# Designing a minibinder against a WYL domain-containing protein

A site that mixes leucines and alanines with polar and charged side chains poses a chemical problem: a binder must shield the oily parts from water without leaving buried charges unpaired. Here the site belongs to a WYL domain-containing protein from Sphingomonadaceae, and the binder is a helical protein of 86 residues.

Target sequence: MPAVSQSYLALALALESRTPLRCRYGGHERVICPIILGHRGGEEMALVYQVAGDTSGGPLAEPQWKCLRVSQVRDLALADAAWVSGRAHTQLQHCVATVDYDVDPASRYAPRRSLGDLRDAG

Starting binder: EDEEEKEDFLVFQLLIKQLQRAAEDLNPETYRRILKIIKQFIRRFERVLRRGARRGGGHETLEEYYNLMRKIKREIAELRRLARAR

Modelled complex:
Amino acid sequence: MPAVSQSYLALALALESRTPLRCRYGGHERVICPIILGHRGGEEMALVYQVAGDTSGGPLAEPQWKCLRVSQVRDLALADAAWVSGRAHTQLQHCVATVDYDVDPASRYAPRRSLGDLRDAG
Amino acid sequence: EDEEEKEDFLVFQLLIKQLQRAAEDLNPETYRRILKIIKQFIRRFERVLRRGARRGGGHETLEEYYNLMRKIKREIAELRRLARAR
């Protein structure tokens, strides 16, 4: 298997432990809960539920789904926040084409890896 | 380079949480695998500490590495004691 970035590994571990993270993305501070991880077009992608911070459109008014390119995520760290799974989503997501991890144990995306199996940890 | 080091610290913090969960669930296969991953990262951190000490710079970053490394090693030792007692 190809090696994954350290940011991807951190996001996967946070997904498995349901641990919120803070980061910078697009020049804005964000608090995120990683929900689905994998790849699109060979790029590492993360579908996250943003629960605090700012967006390119201004301060976050309510939690929102965000599609992040993992290579552009900066300053990942633990956040002092409560985990929110974003369980209200009912539509198919298109952010992550090849799904590796999904926080939902009944995932409809056939995740290629189990949440307890992080074989790419280096 | 600073970003990579901060991500390494985060990865260790998250791995410790996973190791704790595996111990609580009495899942020895997952526990052993996570411990192996942590040991690999400990070796990387030790190399970083040795390079920093030889250069004599970046004491703030090196202290953060030392503190996290000590915390990680204490958590691992405690989890090993609990696993043996069960």

All structures and effects on binding described here are computed, with none measured in a laboratory. Each mutant is made from the current lead, meaning the best design so far, and compared with it. Mutations are always in the binder. The first lead is the starting design, which has no reliable placement on the target.

1. Does E7K/V11T/L14A cost us anything in binding? Prediction: Yes, binding weakens. In binder helix 1, position 7 reverses charge, position 11 gains a hydroxyl and position 14 shrinks. Lost nonpolar surface may matter, but neither design is placed reliably enough to tell. The starting design remains the current lead.

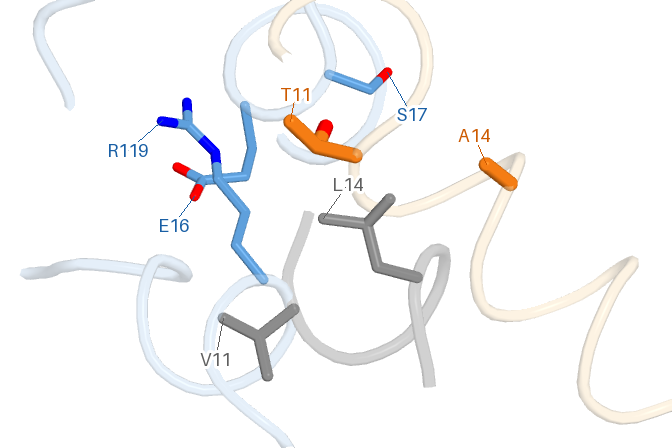
V11T and L14A near target Glu16, Ser17 and Arg119, with the old binder laid onto the new pose, old side chains gray, new ones orange and target residues blue. In every panel, a dashed line is a polar contact in that particular model; some don't hold up in repeat predictions, and the text doesn't count them.

2. What's the binding verdict on L10V/V11W/F41I? Prediction: Unfavorable, with weaker binding. Binder helix 1 gets a shorter side chain at 10 and a bulky one at 11, while helix 2 loses an aromatic ring. All remain hydrophobic, so shape may be at fault, though no dependable contacts confirm this.

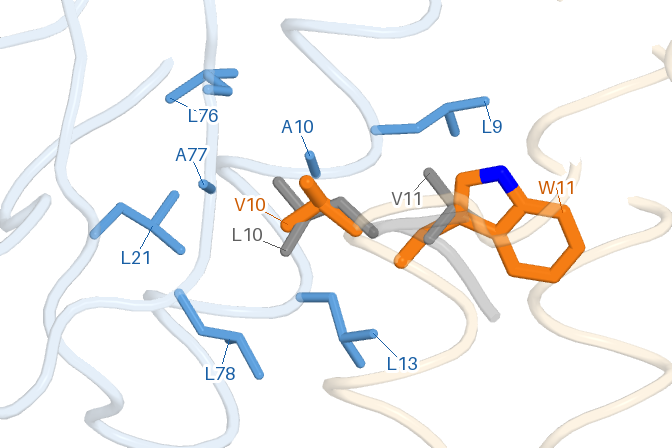
L10V and V11W with target Leu9, Ala10, Leu13 and Leu76 to Leu78.

3. Is L14E/R33S a gain, a loss or neutral for binding? Prediction: Loss. A carboxylate replaces leucine in binder helix 1, and helix 2 gives up a positive charge. Glutamate is costly to bury, but the binder's position remains too uncertain to establish a cause.

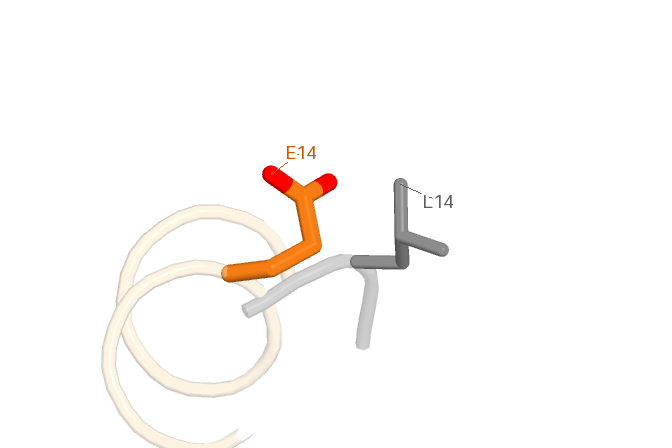
L14E, with the old binder laid onto the new pose and no target residue close enough to draw.

4. True or false: would E3K/D8E boost affinity for the target? Prediction: False; affinity stays about level. Reversing one charge and lengthening an acidic side chain early in helix 1 leaves the binder without a settled position. Neither mutation is kept.

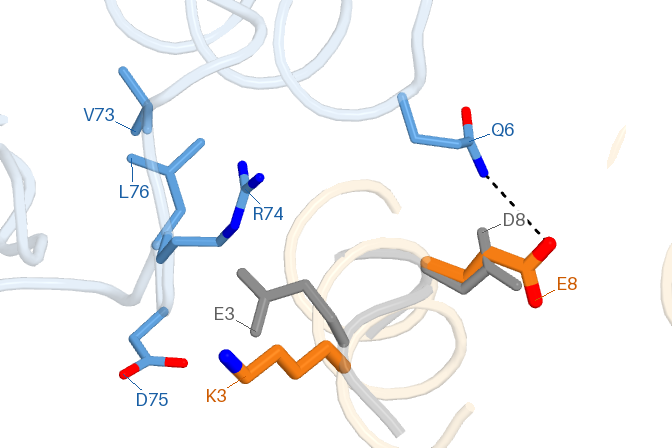
E3K and D8E with target Gln6, Arg74, Asp75 and Leu76.

5. Is there a binding cost to Q13L/R33K/Q40E? Prediction: Yes, some binding is lost. Binder position 13 in helix 1 turns nonpolar, while in helix 2 position 33 stays positive and 40 becomes acidic. There are no trustworthy contacts to explain the decline.

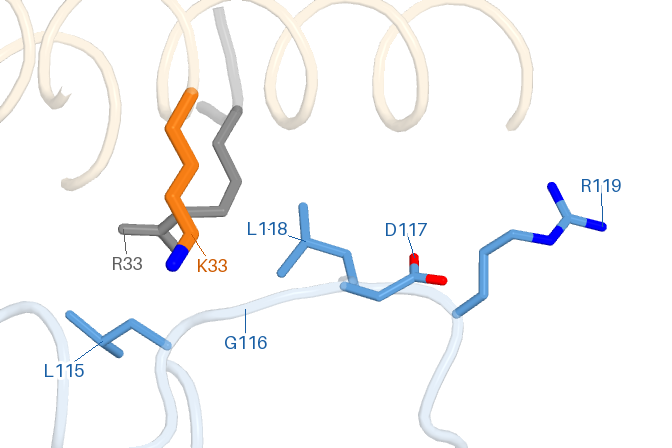
R33K beside the target stretch from Leu115 to Arg119.

6. What's the verdict on E7R/L10M/L15Q? Prediction: Unfavorable; binding is weaker. Binder helix 1 receives a reversed charge, a flexible methionine and a polar amide, the last two replacing leucines. This may erode a hydrophobic face, although the docking remains unresolved.

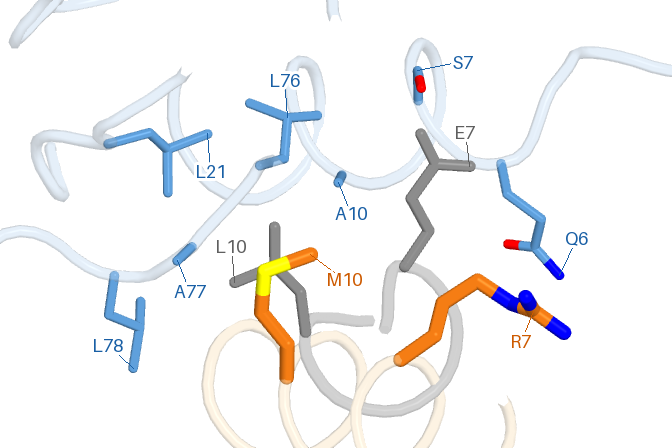
L10M and E7R with target Gln6, Ser7 and Leu76 to Leu78.

7. How should we label E7L/L10D/L14T: gain, loss or neutral? Prediction: Loss. Binder helix 1 gains one leucine but trades two others for short polar side chains. The net loss of oily surface is a possible cause, with no firm placement to check it against.

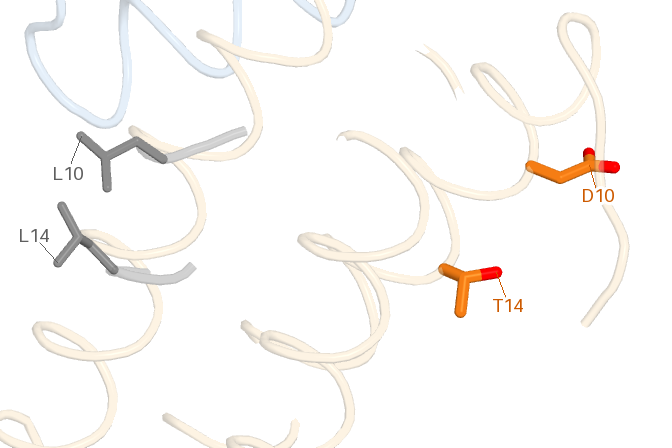
L14T and L10D, with the old binder overlaid on the new pose and no target residue within drawing range.

8. True or false: would L15E/R21T raise affinity? Prediction: False; affinity goes down. Binder helix 1 exchanges a leucine for an acid and an arginine for a small neutral residue. Contacts remain uncertain, but both mutants that make binder Leu15 polar fare worse, suggesting that its hydrocarbon is useful.

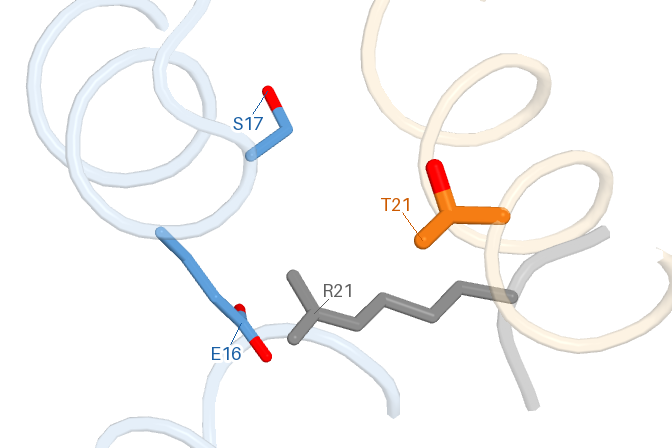
R21T with target Glu16 and Ser17.

9. Does E7M/V11I cost us anything in binding? Prediction: No, it gains binding. The binder now takes a defined position, with Met7 of helix 1 against target Gln6, Ser7 and Leu76, and binder Ile11 against target Gln6, Leu9 and Ala10. Methionine is easier to bury than glutamate, and isoleucine extends valine by one carbon, so either or both may improve the fit. This mutant becomes the current lead.

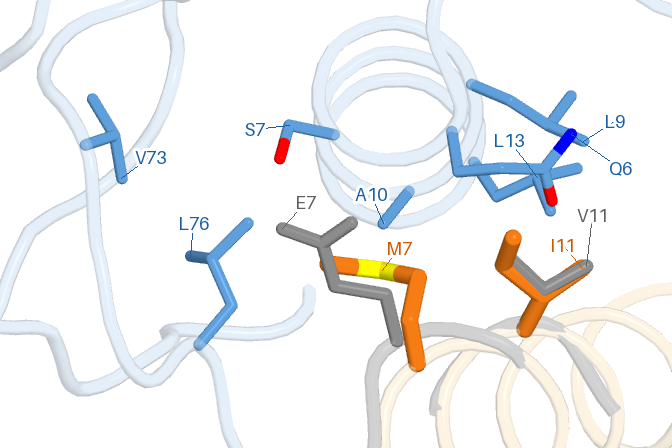
V11I and E7M with target Gln6, Ser7, Leu9, Ala10 and Leu76.

10. What's the binding verdict on L10H/Q13H/I37E? Prediction: Strongly unfavorable, with much weaker binding. In the current lead, binder Leu10 rests on target Leu76, Ala77 and Leu78, binder Gln13 on target Leu78, and binder Ile37 on target Arg119. The mutant loses its defined placement. Histidine probably suits the nonpolar loop poorly, and any attraction between the new glutamate and target Arg119 fails to compensate.

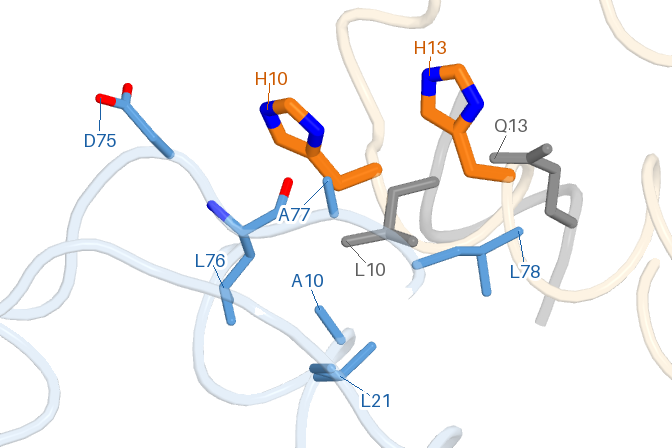
L10H and Q13H with target Ala10, Leu21 and Asp75 to Leu78.

11. Is L10I/I11L/K17H a gain, a loss or neutral? Prediction: A large loss. Beforehand, binder Leu10 covers the target's Leu76 loop, binder Ile11 meets the target helix around Leu9, and binder Lys17 reaches target Thr19 and Leu78. Afterward, no reliable arrangement remains. Two mutations merely move a branch point, so precise shape may matter, but histidine's shorter reach could also be responsible.

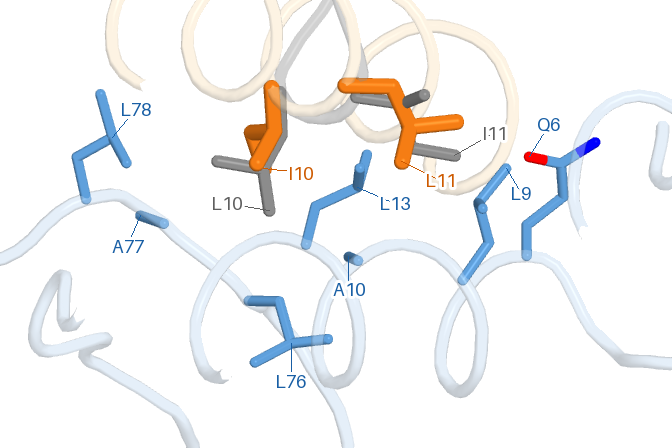
I11L and L10I with target Gln6, Leu9, Ala10 and Leu76 to Leu78.

12. True or false: would M7F/Q13L/Q40N boost affinity? Prediction: False; affinity falls. In the current lead, binder Met7 fits against target Gln6, Ser7 and Leu76, while binder Gln13 and Gln40 touch target Leu78 and Arg119, respectively. The mutant cannot be placed with confidence. A rigid ring may fit poorly where methionine can bend, though Q13L also appears in unsuccessful mutant 5.

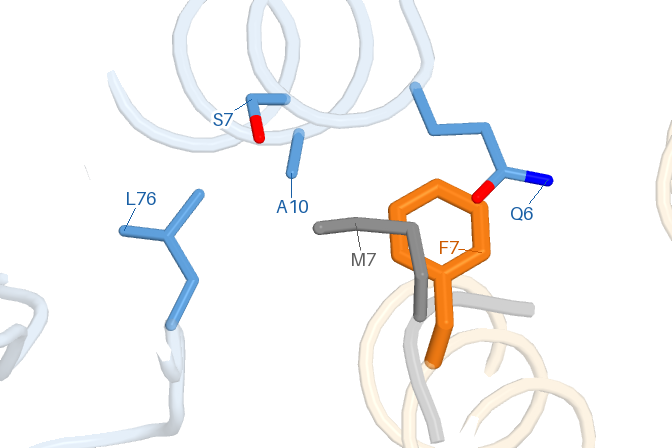
M7F with target Gln6, Ser7, Ala10 and Leu76.

13. Does N27D/I37F carry a binding cost? Prediction: No cost; binding holds about steady. Binder position 27, in a loop, makes no lasting target contact in either form. At binder position 37, isoleucine touches target Arg119, whereas phenylalanine meets target Leu118 and Ala121. The exchange appears roughly even, and the current lead stays.

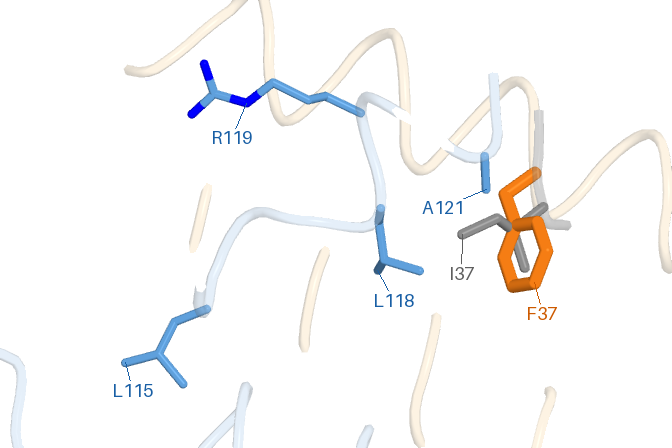
I37F with target Leu115, Leu118, Arg119 and Ala121.

14. What's the verdict on L10R/R21I/F41E? Prediction: Unfavorable, with far weaker binding. Charges replace binder Leu10, which covers the target's Leu76 loop, and binder Phe41, which lies on target Leu9. Binder Arg21, next to target Ser17, turns nonpolar. The placement becomes uncertain, plausibly because two oily patches would now have to bury charged groups.

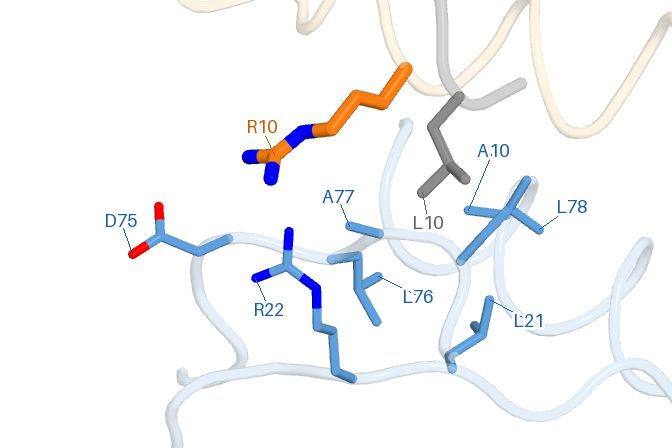
L10R with target Leu21, Arg22 and Asp75 to Leu78.

15. Which label fits Y31F/R33I/E64Y: gain, loss or neutral? Prediction: A large gain. In binder helix 2, Arg33 only grazes target Gly116, whereas its isoleucine replacement settles against target Leu115. Binder Ile37 also picks up target Leu118. This added hydrophobic contact is a likely explanation. Binder positions 31 and 64, the latter in helix 3, have no persistent target contact before or after, but could help indirectly. All three mutations pass into the current lead.

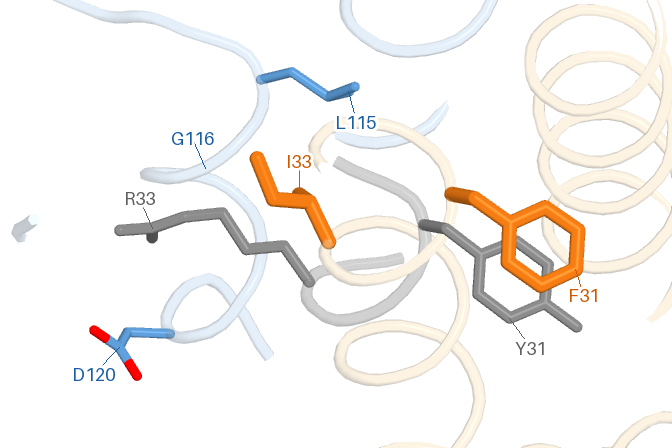
R33I and Y31F with target Leu115, Gly116 and Asp120.

16. True or false: would K17R/Q18L/K36E raise affinity? Prediction: True, affinity goes up. Binder Lys36 holds a positive charge near target Arg119, and glutamate replaces that likely repulsion with a salt bridge. Binder position 17 keeps its contacts with target Thr19 and Leu78, as does 18 with target Glu16 and Ser17. Binder Arg21 and Ile37 pick up target Ser17 and Leu115, respectively, although binder Arg32 now approaches the like-charged target Arg119. The salt bridge is a plausible contributor, but is not tested alone. This mutant becomes the current lead.

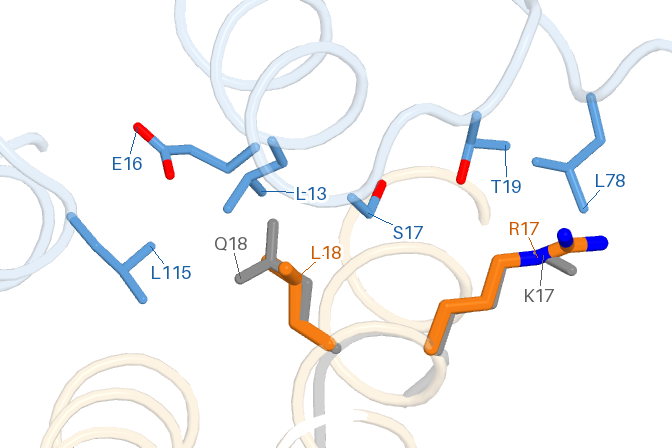
Q18L and K17R with target Glu16, Ser17, Thr19 and Leu78.

17. Does F9K/L15A/A23L cost us any binding? Prediction: Yes, a great deal. Trimming binder Leu15 to alanine removes its contact with target Leu13, and new contacts from binder Leu14 to target Leu21 and Leu78 do not make up the loss. A gap in the hydrophobic interface seems likely. Binder positions 9 and 23 never steadily engage the target, though their mutations could disturb the fold.

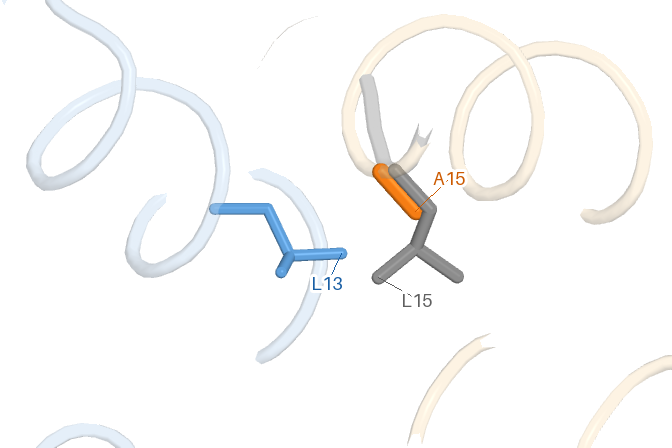
L15A with target Leu13.

18. What's the binding verdict on I37F/G52F/E75D? Prediction: Unfavorable, with weaker binding. At binder position 37, phenylalanine keeps target Leu118 and Arg119 but trades target Leu115 for Leu9. Binder Met7 loses target Ser7, and binder Phe41 loses target Gly122. The larger ring may nudge the interface out of place. Binder positions 52 and 75 make no sustained target contact.

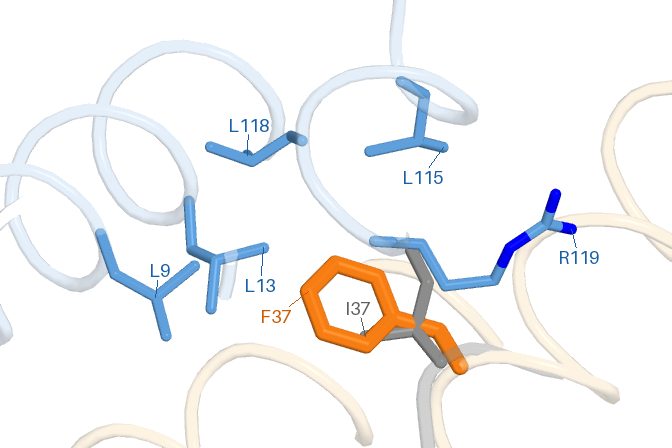
I37F with target Leu9, Leu13, Leu115, Leu118 and Arg119.

19. Is I37F/I72V/A77E a gain, a loss or neutral? Prediction: Loss. Binder Phe37 reaches target Leu9 and Leu13 but again gives up target Leu115. Binder Ile11 loses target Ala10, and binder Glu36 no longer lies snugly against target Arg119. The two helix 3 positions have no steady target contact, though indirect effects are possible. Since mutant 13 tolerates I37F, the ring may be harder to accommodate once helix 2 engages target Leu115. The current lead stays.

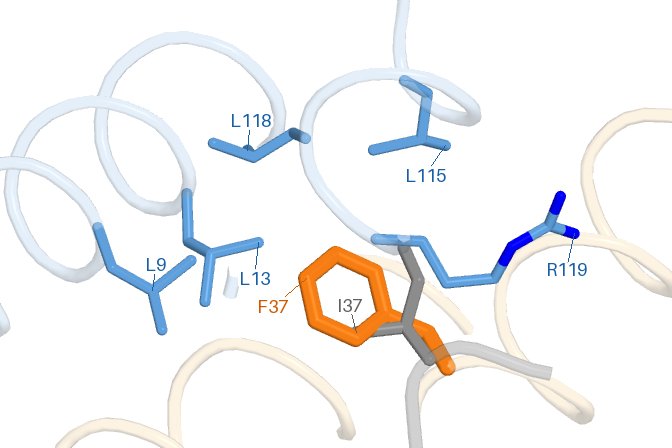
I37F among target Leu9, Leu13, Leu115, Leu118 and Arg119.

The best design overall is mutant 16, which carries E7M/V11I/K17R/Q18L/Y31F/R33I/K36E/E64Y. It has a confidently modelled interface and is predicted to bind far better than the start.

Final binder: EDEEEKMDFLIFQLLIRLLQRAAEDLNPETFRIILEIIKQFIRRFERVLRRGARRGGGHETLEYYYNLMRKIKREIAELRRLARAR

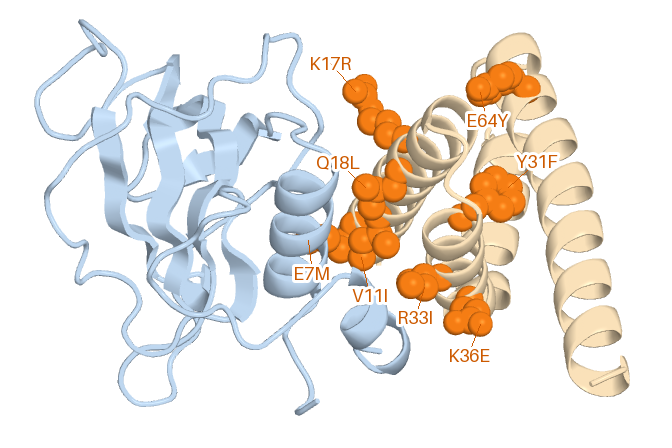
The final complex, with the target pale blue, the binder pale orange and side chains that differ from the start as orange spheres.

Against this target, the predictions favor a closely fitted hydrophobic face on binder helix 1. Flexible Met7 and branched Leu10, Ile11, Leu14 and Leu15 on that face together cover the target helix around Ala10 and Leu13 and the target loop from Leu76 to Leu78. At the rim, long side chains appear suitable: binder Gln13 and Arg17 reach target Leu78, binder Leu18 lies along target Glu16 and Ser17, and binder Arg21 hydrogen bonds to the backbone of target Glu16.

On binder helix 2, they favor isoleucines at 33, 34 and 37 around target Leu115, phenylalanine at 41 against target Leu9, and an acid at 36 opposite target Arg119. Binder Arg44 adds a hydrogen bond to target Gln6.

Because every mutant combines mutations, these single-position preferences are inferences. The predictions argue against replacing binder Leu10 or Phe41, making binder positions 14 or 15 small or polar, putting bulky rings at 7 or 11, or adding one at 37 once helix 2 is seated. They favor keeping charge off the oily center and pairing it with an opposite charge at the edge.